An asparagine flanked by hydrophobic side chains marks the binding site on the target, a DUF3795 domain-containing protein from Chloroflexota. Facing it is a helical minibinder of 85 residues.

Target sequence: MDFKLDGYCGLYCGACSMVLETKAGKGEKTCYGCKSEGPAGHCADCAIKTCARSKGYEFCIKCPEISTCEKMIHFINDPEYPNGLAVMNNMKRIQAVGVETWLVEQDQRWRCGNCNTSYFWYDQVCPSCGQAVADYSADI

Starting binder: GKQKKKLQKKAQELFAELFARYLKLNPSVAKMIAKAQKIKSSKKGMSGKEKKLVKKTEKLLRLVQKNLHFLVDMEIERIQQEANN

Predicted structure:
Amino acid sequence: MDFKLDGYCGLYCGACSMVLETKAGKGEKTCYGCKSEGPAGHCADCAIKTCARSKGYEFCIKCPEISTCEKMIHFINDPEYPNGLAVMNNMKRIQAVGVETWLVEQDQRWRCGNCNTSYFWYDQVCPSCGQAVADYSADI
Amino acid sequence: GKQKKKLQKKAQELFAELFARYLKLNPSVAKMIAKAQKIKSSKKGMSGKEKKLVKKTEKLLRLVQKNLHFLVDMEIERIQQEANN
């Protein structure tokens, strides 16, 4: 099963702990990304995913109703999942450079500068080498 | 001009609408804001815990405002594009 690392909502799945564990052959559940055939966790029954898929949008930023969408308003400002604050900037970047270029940028953004290990949005130290890394808060 | 002023008024109205909707969707944030406002309006000095709550609330509000203005800006751009077509 192929990984799909761009989310409908603008999250980068390559920095999700479930996706990282799946790539490492670890964890109890597997996730190949929100747009894959095998999403898990919050994305398995995500209303944002379901809505965007049913309307045929690759990203919510393409929806003409996004400025009043209660699902996005709640998600982008949910204090329990603060990495969601970056998704509007992500989708704007995707519009500017295309998803393929954006995915390359995101892969580089979420790798440790010392050992090149991919890390989770909320990591403050690299899980492999212990070097300090920039968590999600640097992007908001 | 007249068009810029009209769009600025529309943007302000839409922001107020979206912010009200956000608070309805996140009642815990609305409660946090009310508590922070009560602390700030008190004539007593603030405790360390109260200062932390006020600072956390203000940081959250700045980020929420930034995101809601992003949505407002998108809607204003759409209105402007429709008027130009």

All structures here, and all verdicts on whether binding rises, falls or holds, are computed rather than measured.

That asparagine, target N77, meets binder Y22 from helix 1 and binder V64 and N67 from helix 3. Each candidate is made from the best design so far, the incumbent, and compared with it. Residues belong to the binder unless marked as the target's.

Problem: Do L63H and E75N together make a better binder?

Solution: No, they are predicted to make a worse one. In helix 3, L63 rests against target L85 and I140, while E75 hydrogen-bonds to target S67. The candidate cannot be placed reliably, so its contacts are unknown. Histidine's polarity or asparagine's shorter reach could be responsible, and neither substitution is kept.

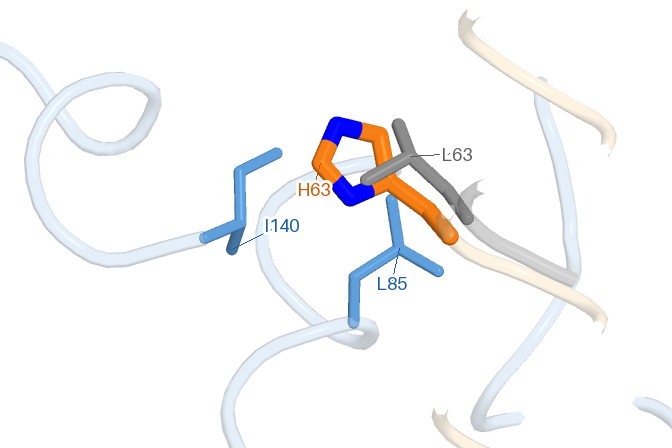
L63H beside target L85 and I140, with the old side chain gray, the new one orange and target residues blue. Throughout, dashed lines are the polar contacts of just the one model drawn; the text goes by what most predictions agree on, which may be fewer bonds.

Problem: What is the expected binding outcome of V64M?

Solution: Probably unchanged binding. The longer methionine lies against target N77, as valine does at this helix 3 position, and K66 picks up a contact with target L85. Neither brings an evident gain, so the starting design remains the incumbent.

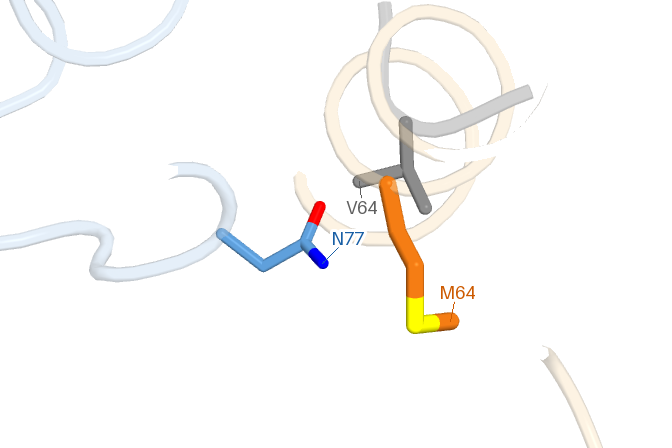
V64M next to target N77.

Problem: Is binding preserved, improved or reduced following L71E?

Solution: Greatly reduced, by prediction. L71 reaches from helix 3 to target S67, I76 and M88, whereas the glutamate version finds no dependable placement. The likely reason is the cost of stripping water from a charge on a largely nonpolar surface. Leucine stays.

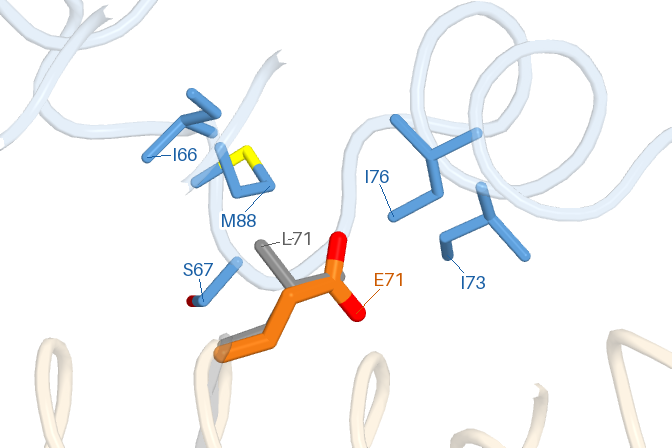
L71E, laid onto the earlier design's pose, among target I66, S67, I73, I76 and M88.

Problem: You need a binder at least as good as the incumbent. Does L25R with F70L clear that bar?

Solution: No, it is predicted to fall short. L25 in helix 1 contacts target E70 and I73, and F70 in helix 3 covers target M88, N89 and K92. One substitution adds charge and the other removes a ring, but the resulting complex is too uncertain to read, and their effects cannot be separated. Both are dropped.

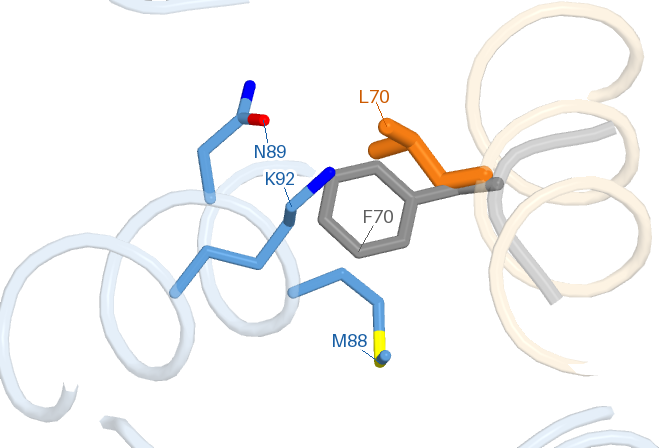
F70L beside target M88, N89 and K92.

Problem: A quick question: does L14F make the binder bind better?

Solution: Yes, predicted binding goes up. L14 in helix 1 has no consistent contact with the target, but phenylalanine settles against target S67 and T68. The larger ring probably spans a gap to this loop that leucine cannot. L14F is carried forward.

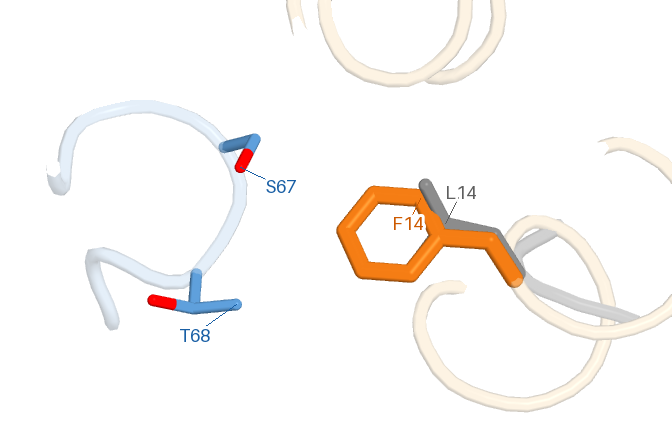
L14F near target S67 and T68.

Problem: Does L60F make this a better binder?

Solution: Yes, as modelled, it does. L60 in helix 3 only grazes target P79, while phenylalanine rests firmly on it, and L18 and L71 now reach target I73. Aromatic faces pair well with proline rings, which may explain the gain. L60F joins the incumbent.

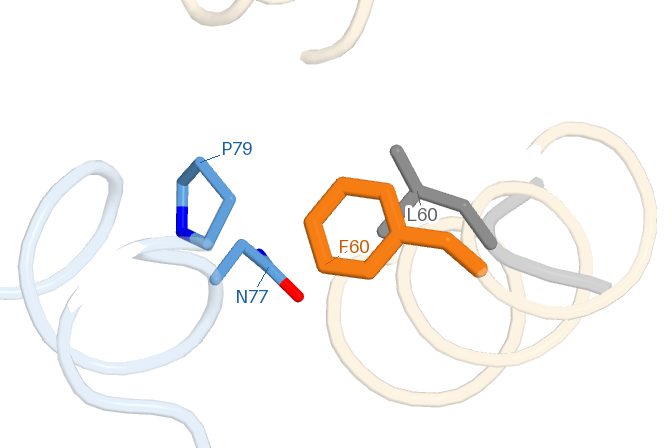
L60F with target N77 and P79.

Problem: What is the expected binding outcome of L71K?

Solution: Probably much diminished binding. L71 now nestles among target I66, S67, I73, I76 and M88, and with lysine no trustworthy arrangement emerges. Since both signs of charge fare badly, this patch appears to need a hydrophobic side chain. Leucine stays again.

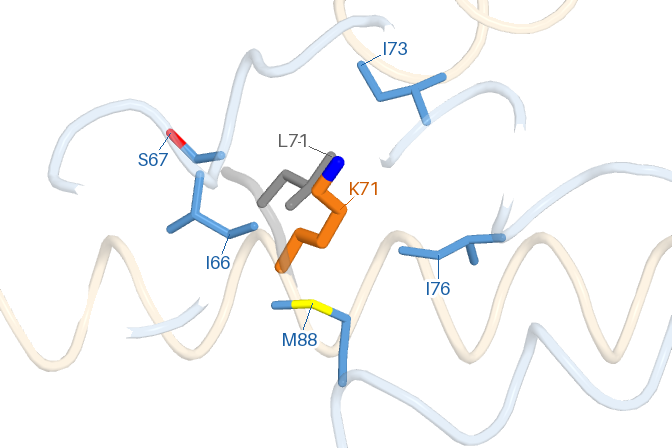
L71K among target I66, S67, I73, I76 and M88.

Problem: Is binding preserved, improved or reduced following Q8E and N26S?

Solution: Improved, according to the prediction. Position 8 in helix 1 makes no lasting target contact before or after. In the loop after that helix, N26 hydrogen-bonds to target H74, which the shorter serine merely brushes. F60 gains target L85, while L18 and L71 leave target I73. These shifts do not clearly explain the gain, and neither substitution can take sole credit. Both are carried forward.

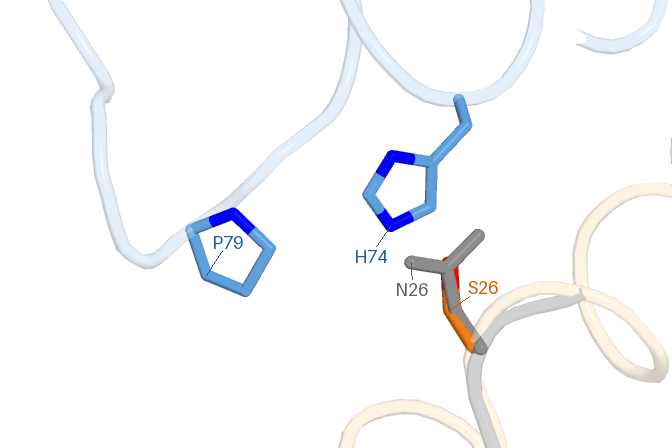
N26S with target H74 and P79.

Problem: Is V64M, made in this incumbent, at least its equal?

Solution: No, predicted binding falls far short. Methionine still meets target N77, but its surroundings shift. L25 loses target I73, F60 loses target L85 and L71 loses target I66. In exchange, S26 hydrogen-bonds to target H74, F60 touches target N77 and N67 leans on target L85. A substitution tolerated earlier may now crowd the interface, perhaps because bulky F60 sits one helical turn away. Valine stays.

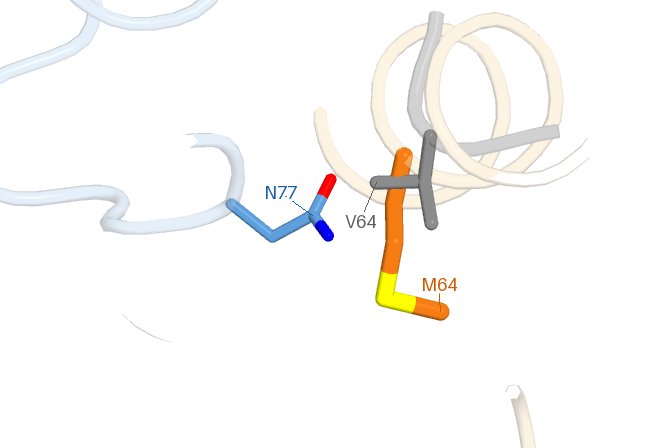
V64M facing target N77.

Problem: Briefly, does L63N strengthen binding?

Solution: No, computed binding stays about the same. Asparagine keeps leucine's contact with target L85 but gives up target I140, while F60 adds target N77 and D78. The lost contact seems dispensable here. The incumbent stands.

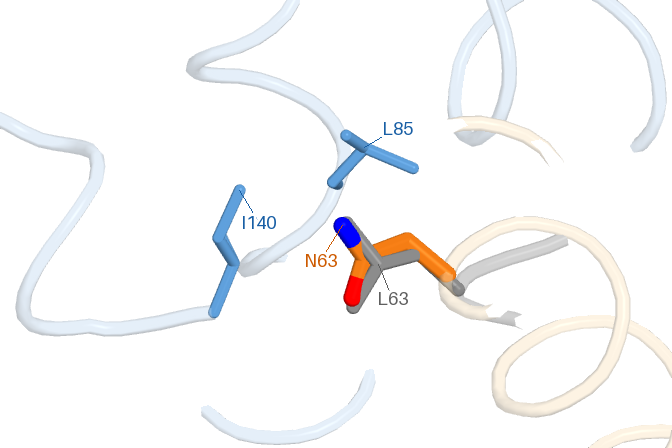
L63N beside target L85 and I140.

Problem: Does L68F make a better binder?

Solution: No, a far worse one is predicted. L68 in helix 3 skims target I73 and N77. Phenylalanine presses on target I73, as L18 now does too, and F60 gains target N77 and D78. The added contacts do not explain the loss, though the ring may be too bulky to sit comfortably. Leucine is retained.

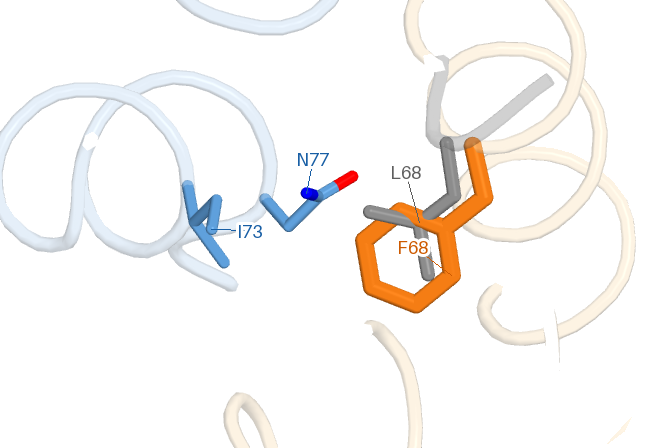
L68F near target I73 and N77.

Problem: What is the expected binding outcome of F70L with R78K?

Solution: Probably unchanged binding. Leucine at 70 keeps target K92 but lets go of target M88 and N89, and L71 loses target I66. Farther along helix 3, lysine hydrogen-bonds to the backbone of target P64, which R78 hardly reaches. The substitutions may offset each other or each matter little, and neither is adopted.

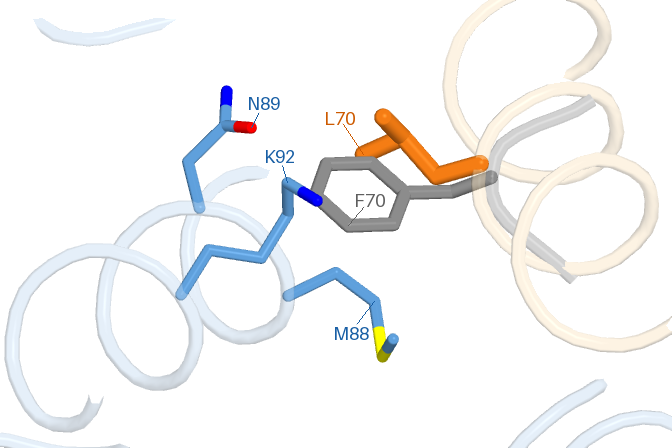
F70L with target M88, N89 and K92.

Problem: Is binding preserved, improved or reduced following L63N and R78K?

Solution: Preserved, as modelled. Position 63 again holds target L85 and releases target I140, and K78 again bonds to the backbone of target P64. Since L63N alone is neutral, the new hydrogen bond appears to add little, perhaps because water competes for it. The incumbent is unchanged.

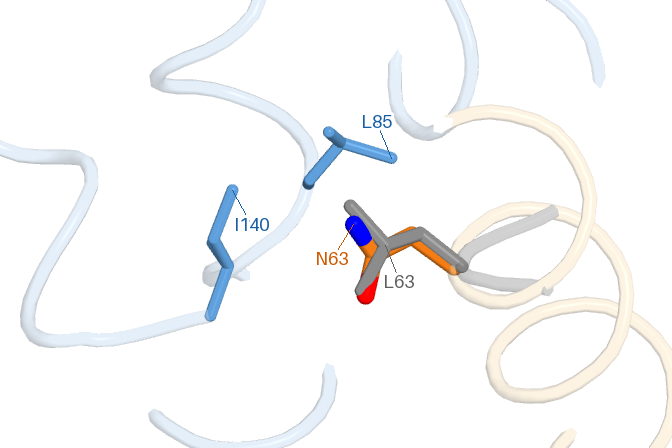
L63N near target L85 and I140.

Problem: The incumbent sets the bar. Does F70L alone reach it?

Solution: Yes, it is predicted to match it. Leucine only glances off target M88, N89 and K92, where the ring lies snugly. M74 gains target M88, possibly compensating, and L71 loses target I66. This tolerance casts suspicion on L25R in the earlier pairing, although that was a different incumbent. With no gain, F70 stays.

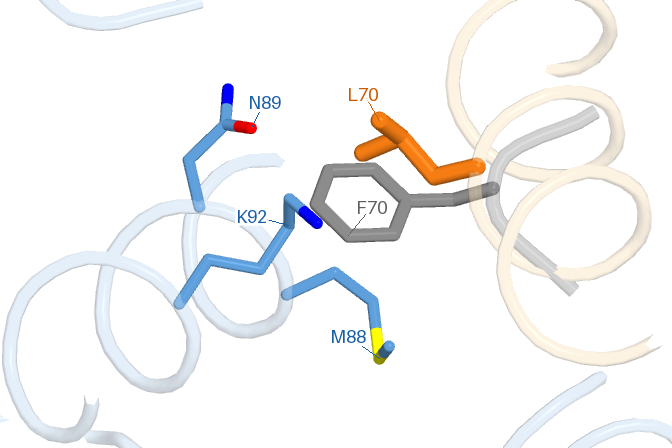
F70L opposite target M88, N89 and K92.

Problem: In short, do R21K and L63N make binding tighter?

Solution: No, expected binding is about the same. R21 in helix 1 lies along target E70, forms a salt bridge with it and hydrogen-bonds to the backbone of target T68. Lysine retains only the packing, while N63 once more keeps target L85 without target I140. Arginine's polar links thus seem inessential, but the candidate does not displace the incumbent.

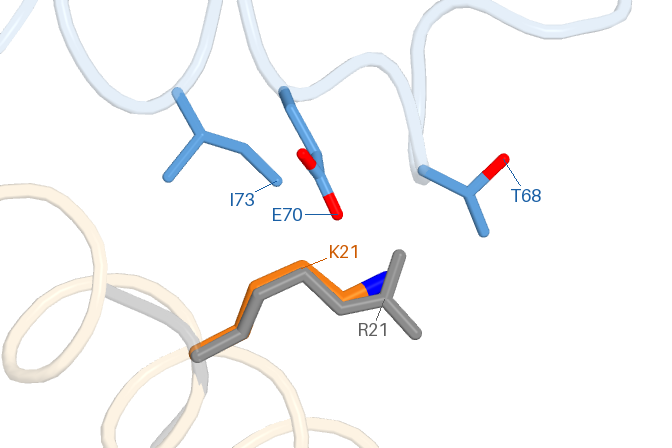
R21K with target T68, E70 and I73.

Problem: Does M46K improve this binder?

Solution: No, it is predicted to be no different. Neither methionine nor lysine engages the target from this loop position, which probably explains why a new charge goes unnoticed. M46 remains.

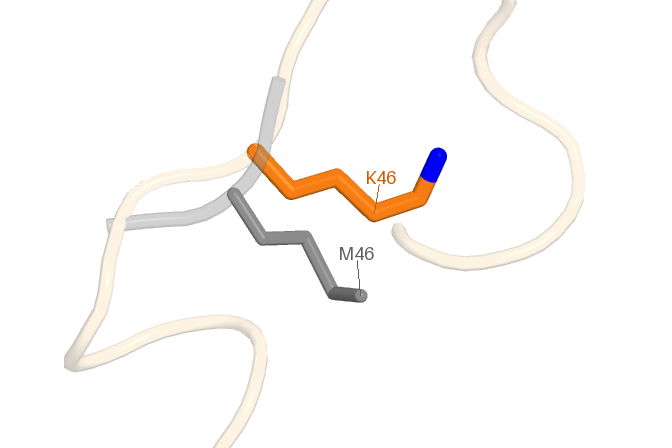
M46K, with no target residue close enough to be drawn.

Problem: What is the expected binding outcome of F70W?

Solution: Probably severely diminished binding. Tryptophan covers target M88, N89 and K92 just as phenylalanine does, but F60 loses target L85 and S26 gains a hydrogen bond to target H74. Given that the smaller leucine is tolerated, the larger indole may push helix 3 out of its best fit. F70 is kept.

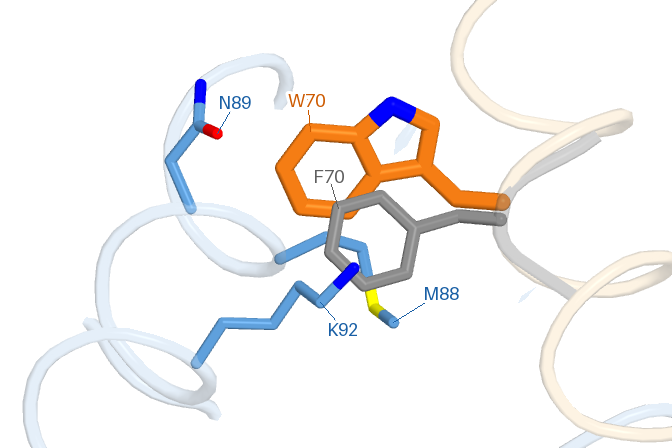
F70W beside target M88, N89 and K92.

Problem: Is binding preserved, improved or reduced following L25V and F60M?

Solution: Sharply reduced, by prediction. Valine at 25 keeps target E70 but trades target I73 for target H74, and methionine at 60 keeps target P79 but loses target L85. R21 shifts its packing from target E70 to target I73, S26 bonds to target H74, L63 loses target I140 and L71 loses target I66. A shorter side chain and a missing ring could each loosen the fit. Neither is kept.

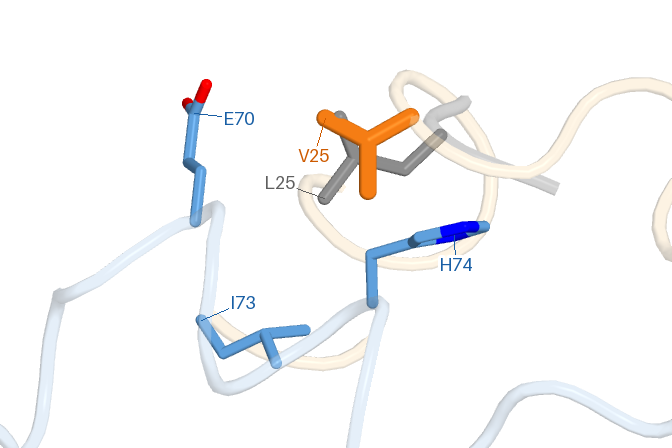
L25V among target E70, I73 and H74.

The best design overall carries Q8E, L14F, N26S and L60F, and is predicted to bind far better than the start, through a confidently modelled interface.

Final binder: GKQKKKLEKKAQEFFAELFARYLKLSPSVAKMIAKAQKIKSSKKGMSGKEKKLVKKTEKFLRLVQKNLHFLVDMEIERIQQEANN

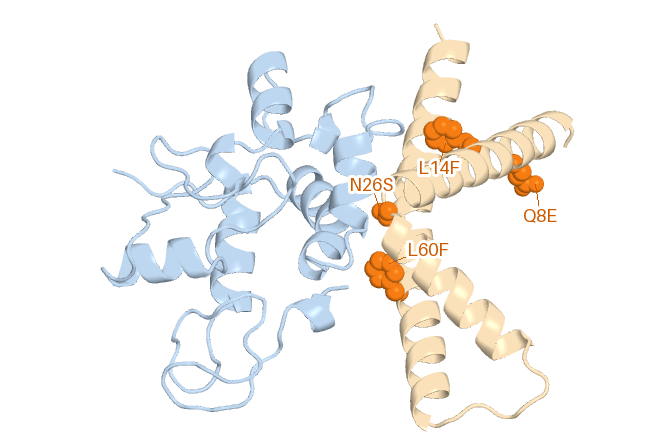
The whole final complex, with the target pale blue, the binder pale orange and side chains that differ from the start as orange spheres.

For this target, the predictions favor hydrophobic packing around a polar centre. At that centre, Y22 hydrogen-bonds to the backbone of target N77, and N67 bonds to target N77 and the backbones of target I76 and L85. Neither is varied, so their importance is inferred from structure alone. Around them, the clearest preferences are phenylalanine at 14 against target S67 and T68, phenylalanine at 60 over target P79 and L85, and leucine at 71 against target I76 and M88. Leucine at 25, glutamate at 75, and E8 with S26 are supported only by paired substitutions.

The predictions tolerate asparagine at 63, leucine at 70 and lysine at 21, 46 or 78. They disfavor either charge at 71 and extra bulk along helix 3: phenylalanine at 68, tryptophan at 70 and, in the improved design, methionine at 64. Larger side chains are favored where they appear to close a gap, as at 14 and 60, and are best avoided where the fit may already be tight.